User: What is the target, and where does the binder sit on it?

Target: MANFKYKVKPEEVKDLIPSGRYCYASDKITVDGELVGYMHRETPEEAEDSGWRFYSGTEDEEYVENPYHFMMFDLNYIANCDPAIIPYLKSKTGLELERVEGTDEFRPVQD

Starting binder: MIYFNFRFNPDQTEEEIVEDLREALQEYFEELGLADSPEGQAEMEKLFEKQLKMYRIYMARFQ

Modelled complex:
């Protein structure tokens, strides 16, 4: 189980953004190949934590509470999975964004 | 930079995960042709330590 096959192979990763900061992402994105549908930025736990957490939007609550499905990745790795997130990565902590359906644009979640 | 994505199984003990991580890294570096040099071995050890740190942070988050 140590070397589970992810959709984007490590040797194919391009330098779209600087590497070295981590995030968390649903395996709906990294294994199933779904696009990011919802993302939010938590307060970083340490300097190397980007604060970003990514979801496809198809997960139910039970799914995202299972740690097996919600793992740590380098932020650039997730940018390779879905480059549409890149313009938003400098957003302040606490911001929640949802993808506008059918587009590569994100908007703040309306409350 | 060498990317290595290791999927932690939360049902395993840390000892089991360390064992799997060492094996996966050795296998991956052999595929890259990097396992036979001191530089490759040093990089493998750095990735091992980074992944183990990430595992411990991950487990603390999910307790």
């Amino acid at each position: 189980m140590a070397n589970f096959k992810y959709k984007v192979k490590p040797e194919e990763v391009k330098d779209l953004i600087p590497s070295g900061r981590y995030c968390y992402a649903s395996d709906k994105i990294t294994v199933d190949g779904e696009l990011v549908g919802y993302m939010h930025r938590e307060t970083p736990e340490e300097a190397e934590d980007s604060g970003w957490r990514f979801y496809s939007g198809t997960e139910d609550e039970e799914y995202v509470e299972n740690p097996y499905h919600f793992m740590m990745f380098d932020l650039n790795y997730i940018a390779n999975c879905d480059p549409a997130i890149i313009p938003y990565l400098k957003s302040k902590t606490g911001l929640e964004l949802e993808r506008v359906e059918g587009t590569d644009e994100f908007r703040p979640v309306q409350d | 930079m060498i990317y290595f994505n290791f999927r932690f199984n939360p049902d395993q003990t840390e000892e089991e995960i360390v064992e799997d991580l060492r094996e996966a890294l050795q296998e991956y570096f052999e595929e890259l042709g990097l396992a036979d040099s001191p530089e490759g071995q040093a990089e493998m050890e750095k990735l091992f330590e980074k992944q183990l740190k990430m595992y411990r942070i991950y487990m603390a988050r999910f307790q």

Expert: The target is a DUF2185 domain-containing protein from Bacteroidota, possibly a single domain of it. Its site includes an aromatic-rich stretch from P67 to Y77 and acidic residues such as D27 and E48. The 63-residue minibinder meets it mainly through an N-terminal loop and its second helix. Every structure and binding outcome here comes from computation, not experiment.

User: Binder loop residue Y3 packs against target P10, V13 and D74 and hydrogen-bonds to N76. Tell me if Y3R compromises binding.

Expert: Yes, predicted binding is compromised, so the starting design remains the current lead. The variant has no reliable modelled pose. Arginine probably cannot reproduce both tyrosine's ring packing and its hydrogen bond.

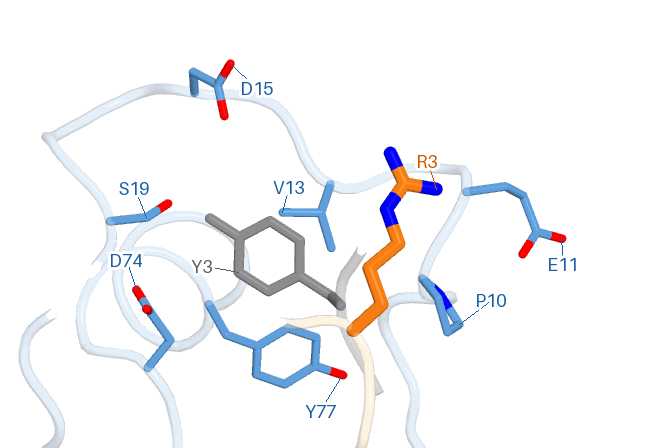
Y3R near target P10, V13 and D74, with the old side chain gray, the new one orange and target residues blue. Dashes in these pictures mark polar contacts in a single prediction; a bond that most other predictions lack is treated as absent in the text.

User: M54, in the binder's second helix, touches target M72. Should M54Y be considered a gain-of-binding variant?

Expert: Yes, the predicted gain is large, and it becomes the current lead. Y54 keeps target M72 and adds Y22, which binder I57 now reaches too. Binder Y28 gains a hydrogen bond to target E11, while contacts with target A2 and Y6 drop away. The broad ring likely covers more hydrophobic surface than methionine.

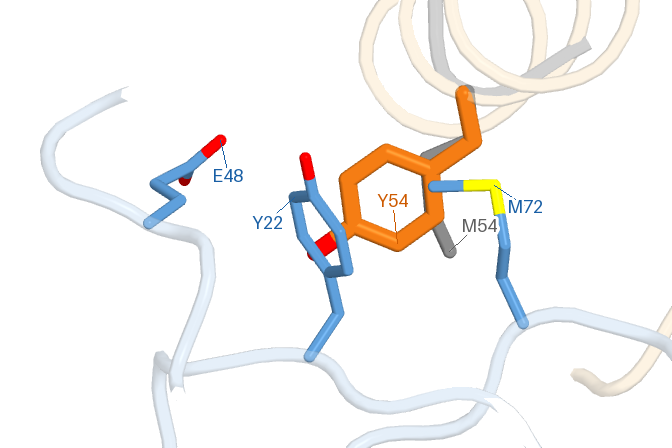
M54Y with target Y22, E48 and M72.

User: Binder Y3 now also touches target Y77, alongside its earlier partners. After Y3F, does the binder bind more or less avidly?

Expert: Far less avidly, the prediction suggests, and the edit is dropped. No dependable pose emerges. Only the hydroxyl is removed, so its hydrogen bond to target N76 probably matters greatly.

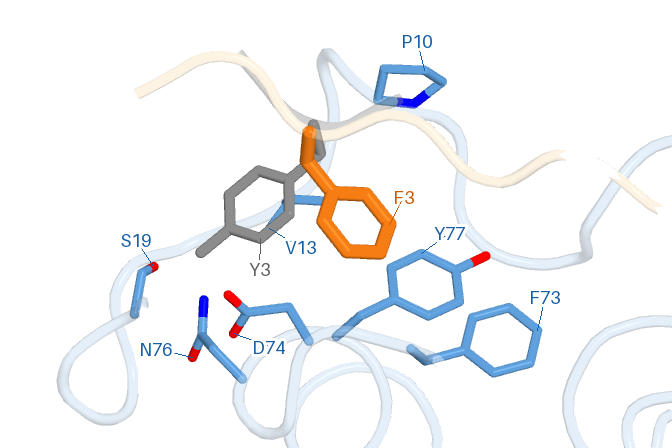
Y3F with target P10, V13, N76 and Y77.

User: Binder loop residue R7 lies against target F4, Y68 and M71 and forms a salt bridge with D27. Is the R7P variant a poorer binder than the current lead?

Expert: Yes, it is predicted to be much poorer, and is discarded. Its placement is uncertain. Proline has neither the reach nor the charge for target D27, and may also distort the loop.

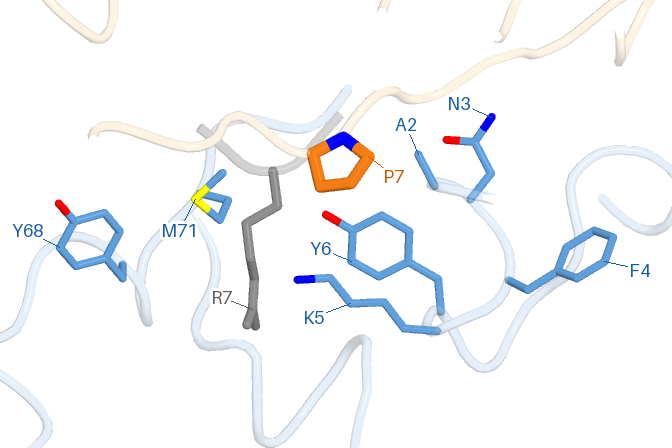
R7P with target F4, Y68 and M71.

User: Next in that loop, binder F8 rests on target M71. Can F8A be regarded as beneficial for engaging the target?

Expert: No, it is predicted to be detrimental, so F8 stays. Alanine loses target M71 and only grazes Y68. A methyl group is probably too small to replace the ring's hydrophobic contact.

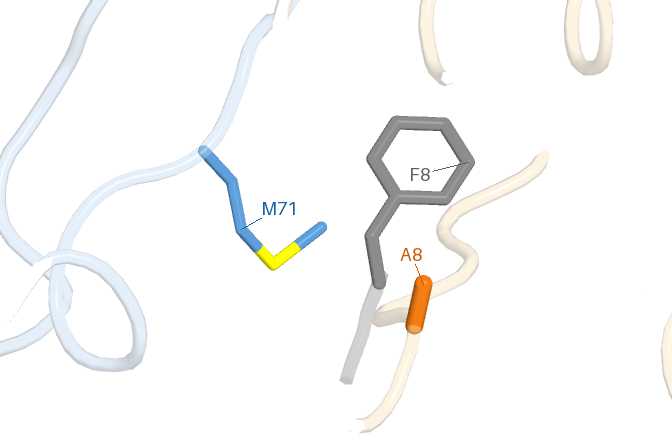
F8A beside target M71.

User: Binder R7 still pairs with target D27 amid F4, Y68 and M71. Tell me if R7E compromises binding.

Expert: Yes, severely in the prediction, and arginine stays. E7 abandons those partners for a salt bridge with target K5, and binder N5 and Y28 lose target Y77 and E11, respectively. Repulsion from target D27 plausibly pushes the glutamate away.

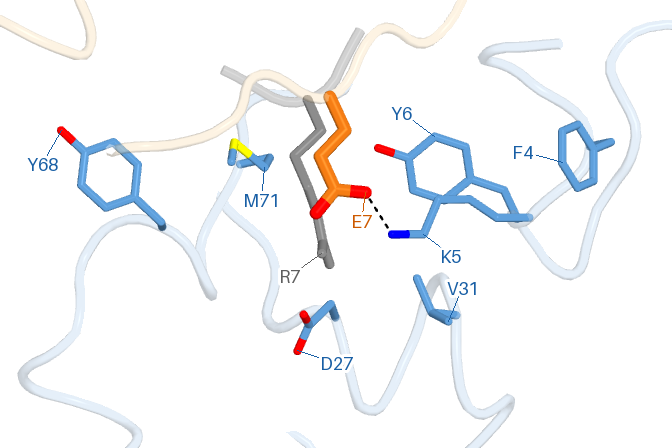
R7E with target K5, D27, Y68 and M71.

User: Should R7K, at that same contact with target D27, F4, Y68 and M71, be considered a gain-of-binding variant?

Expert: Yes, it gains predicted binding and becomes the current lead, M54Y/R7K. Lysine keeps all four partners and adds target Y6, though binder Y28 loses its hydrogen bond to target E11. The slimmer side chain may fit better among the aromatic rings while preserving the salt bridge.

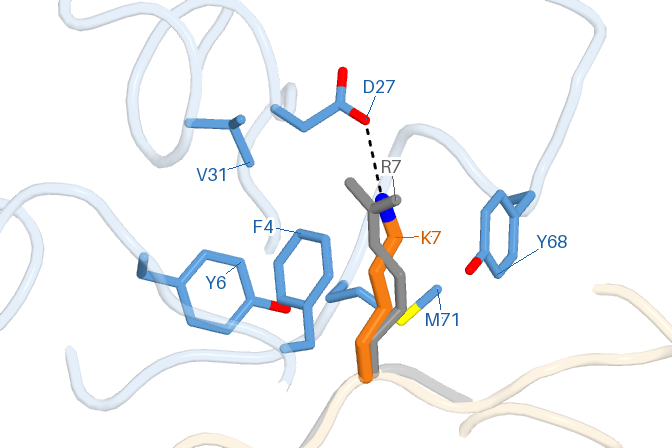
R7K with target F4, Y6, D27, Y68 and M71.

User: Binder F8 still sits on target M71. After F8L, does the binder bind more or less avidly?

Expert: Much less avidly, by prediction, so F8 is kept. L8 touches target Y68 and M71, but binder K7 loses both, and binder Y58 trades target M71 for Y24 and M72. Branched leucine may unsettle packing that the flat ring supports.

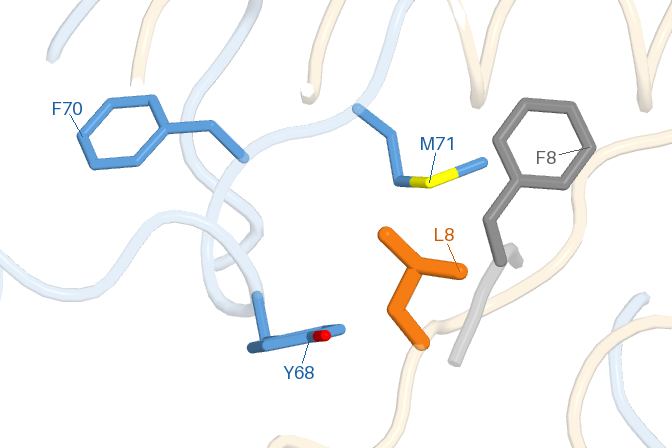
F8L with target Y68, F70 and M71.

User: Binder K7 contacts target F4, Y6, Y68 and M71 and pairs with D27. Is the K7A variant a poorer binder than the current lead?

Expert: Yes, a far poorer one in the model, and it is set aside. No trustworthy pose results. Alanine presumably forfeits both the salt bridge and the long chain's packing.

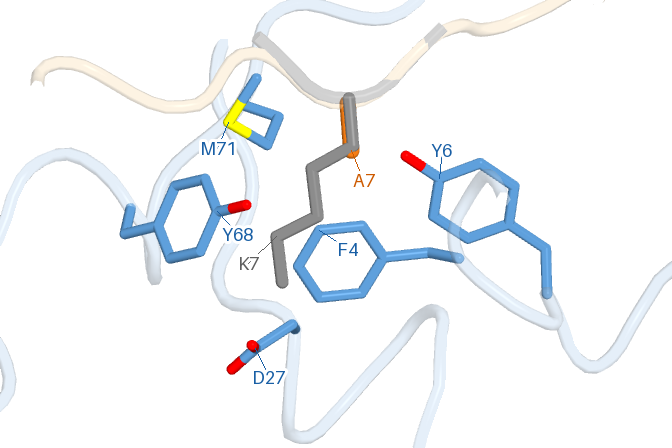
K7A with target F4, Y6, D27 and Y68.

User: F62, near the end of the binder's second helix, touches target Y24 and P67. Can F62H be regarded as beneficial?

Expert: No, the computed effect is detrimental, and F62 remains. Histidine retains target P67 but loses Y24. Its smaller, more polar ring probably spans this nonpolar patch less well.

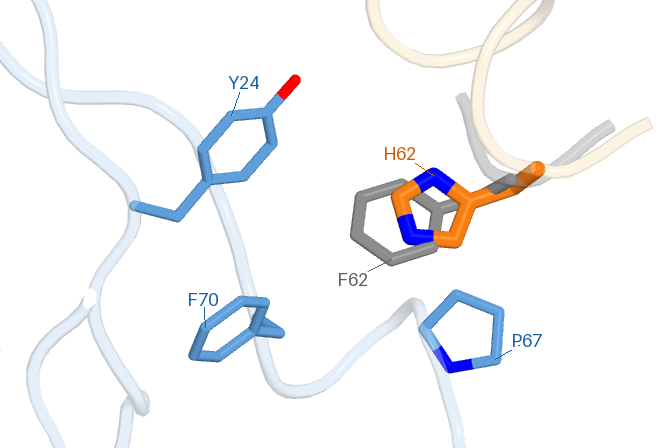
F62H with target Y24, P67 and F70.

User: Binder loop residue N5 nestles against target Y6, F73 and Y77. Tell me if N5V compromises binding.

Expert: Yes, predicted binding falls sharply, so N5 stays. Valine keeps target F73 and Y77 but swaps Y6 for P10, and binder K7 loses target F4. Despite the aromatic surroundings, branching next to the backbone may shift the loop unfavorably.

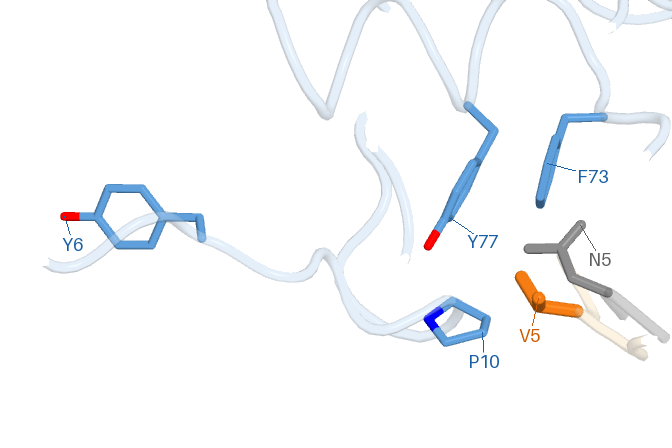
N5V with target Y6, P10, F73 and Y77.

User: Binder Y3 contacts target P10, V13, D74 and Y77 and hydrogen-bonds to N76. Should Y3K be considered a gain-of-binding variant?

Expert: No, the predicted loss is large, and tyrosine is retained. The binder cannot be placed with confidence. Even with target D74 nearby, positive charge seems no substitute for a hydroxyl-bearing ring.

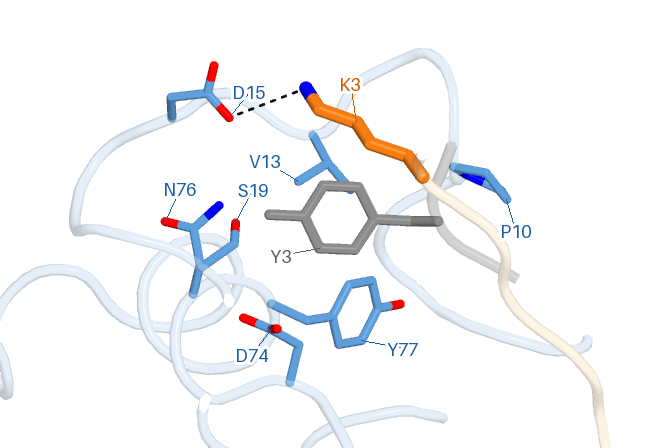
Y3K with target P10, V13, D74 and N76.

User: The binder's own P10, in the loop, leans on target Y68. After P10F, does it bind more or less avidly?

Expert: Far less avidly, according to the model, so proline stays. F10 touches target P67 and Y68, with a backbone hydrogen bond to the latter, while binder Y58 trades target M71 for Y24 and F70. These added contacts don't explain the loss; proline's rigidity may help shape the loop.

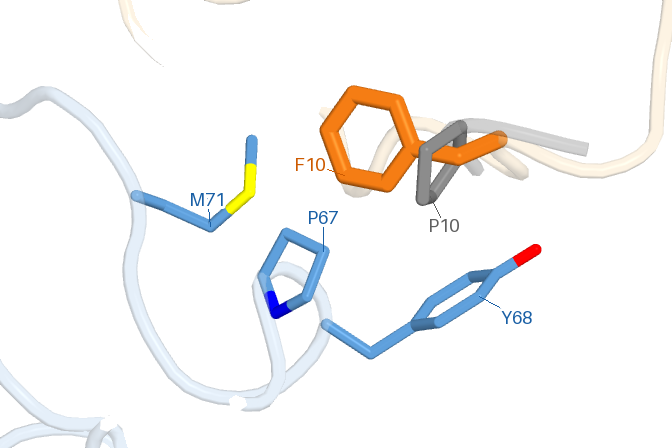
P10F with target P67, Y68 and M71.

User: Y58, in the binder's second helix, packs against target P67 and M71 and hydrogen-bonds to the P67 backbone. Is the Y58F variant a poorer binder than the current lead?

Expert: No, it is predicted to be about equivalent, and the current lead stands. F58 keeps target P67, exchanges M71 for M72 and loses the hydrogen bond. Binder F8 also loses target M71, while binder N5 gains a hydrogen bond to target Y77. This hydroxyl appears dispensable.

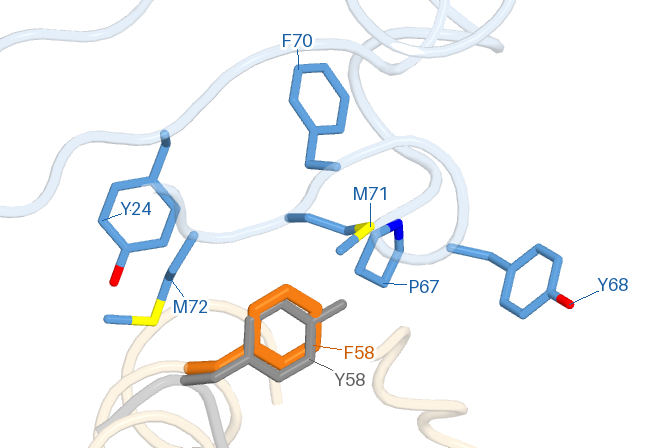
Y58F with target P67, M71 and M72.

User: Can Y58W, at that same contact with target P67 and M71, be regarded as beneficial?

Expert: Yes, it is predicted to be beneficial and joins the current lead. W58 keeps both contacts and hydrogen-bonds to the backbones of target P67 and F70. Binder K7 now also packs against target D27, and binder Y28 regains target E11. The larger ring may fill the space better, with its NH facing backbone oxygens.

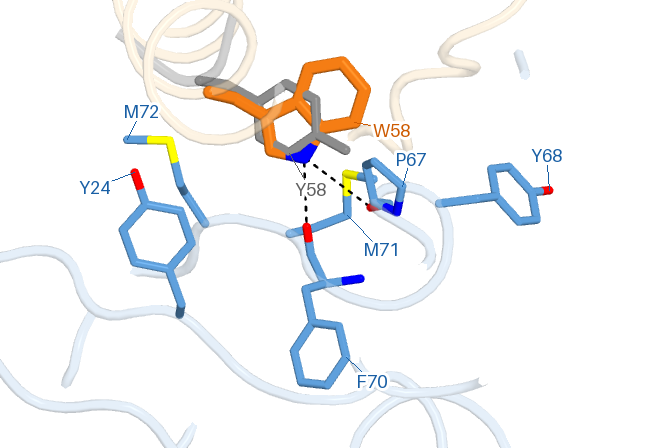
Y58W with target P67, F70 and M71.

User: Binder F62 still spans target Y24 and P67. Tell me if F62L compromises binding.

Expert: Yes, the predicted loss is large, so F62 is kept. Leucine holds target P67 but not Y24. Binder W58 gains target M72, while binder Y3 and K7 lose packing against target Y77 and D27, respectively. As with histidine, the smaller side chain seemingly cannot bridge the patch.

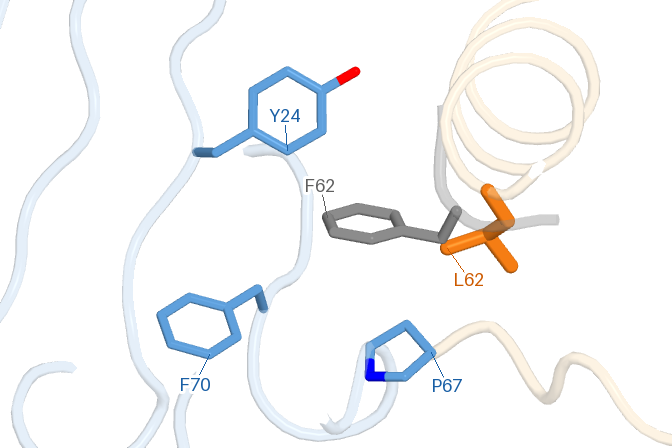
F62L with target Y24, P67 and F70.

User: With W58 present, binder K7 touches target F4, Y6, Y68 and M71, pairs with D27 and hydrogen-bonds to the Y68 backbone. Should K7A be considered a gain-of-binding variant here?

Expert: No, it again loses much predicted binding, and lysine stays. A7 touches only target K5. Some contacts form elsewhere, but binder Y28, I57 and W58 lose target E11, Y22 and M71, respectively. Lysine likely helps position the whole interface.

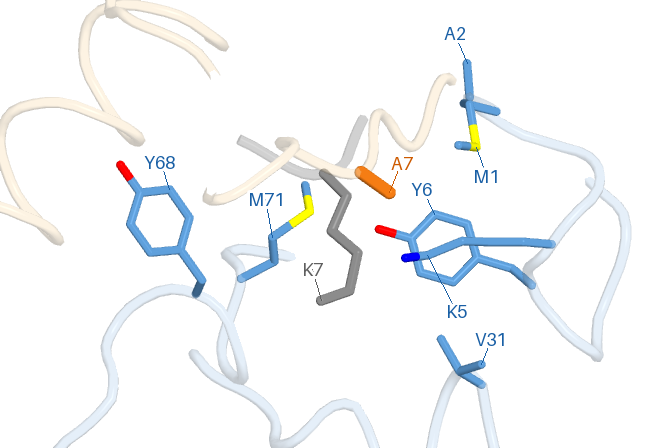
K7A with target K5, Y6, Y68 and M71.

User: Which design is best overall?

Expert: R7K/M54Y/Y58W, which has a confidently modelled interface and is predicted to bind far better than the start.

Final binder: MIYFNFKFNPDQTEEEIVEDLREALQEYFEELGLADSPEGQAEMEKLFEKQLKYYRIWMARFQ

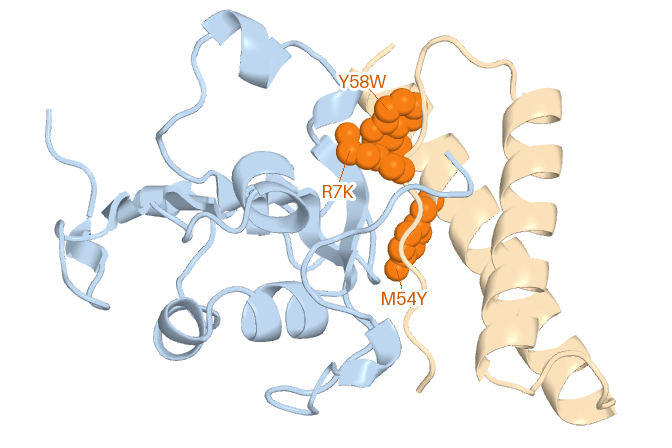
The final complex, with the target pale blue, the binder pale orange and the changed side chains as orange spheres.

User: What does this target want from a binder?

Expert: In the binder's loop, the predictions favor tyrosine at position 3, with its hydroxyl toward target N76, and a long, positive side chain at 7 for target D27, lysine more than arginine. They also favor keeping binder N5, F8 and P10.

Along the second helix, they favor large aromatics: tyrosine at 54 against target Y22 and M72, tryptophan at 58 against target P67 and M71, and phenylalanine at 62 across target Y24 and P67. Binder K53 and R61 form modelled salt bridges with the target's acidic loop, though no trial tests them.

The predictions disfavor losing the hydroxyl or ring at binder position 3, short or acidic residues at 7, and smaller side chains at 8 or 62. Extra hydrophobicity is no general remedy, since N5V and P10F both sharply weaken predicted binding.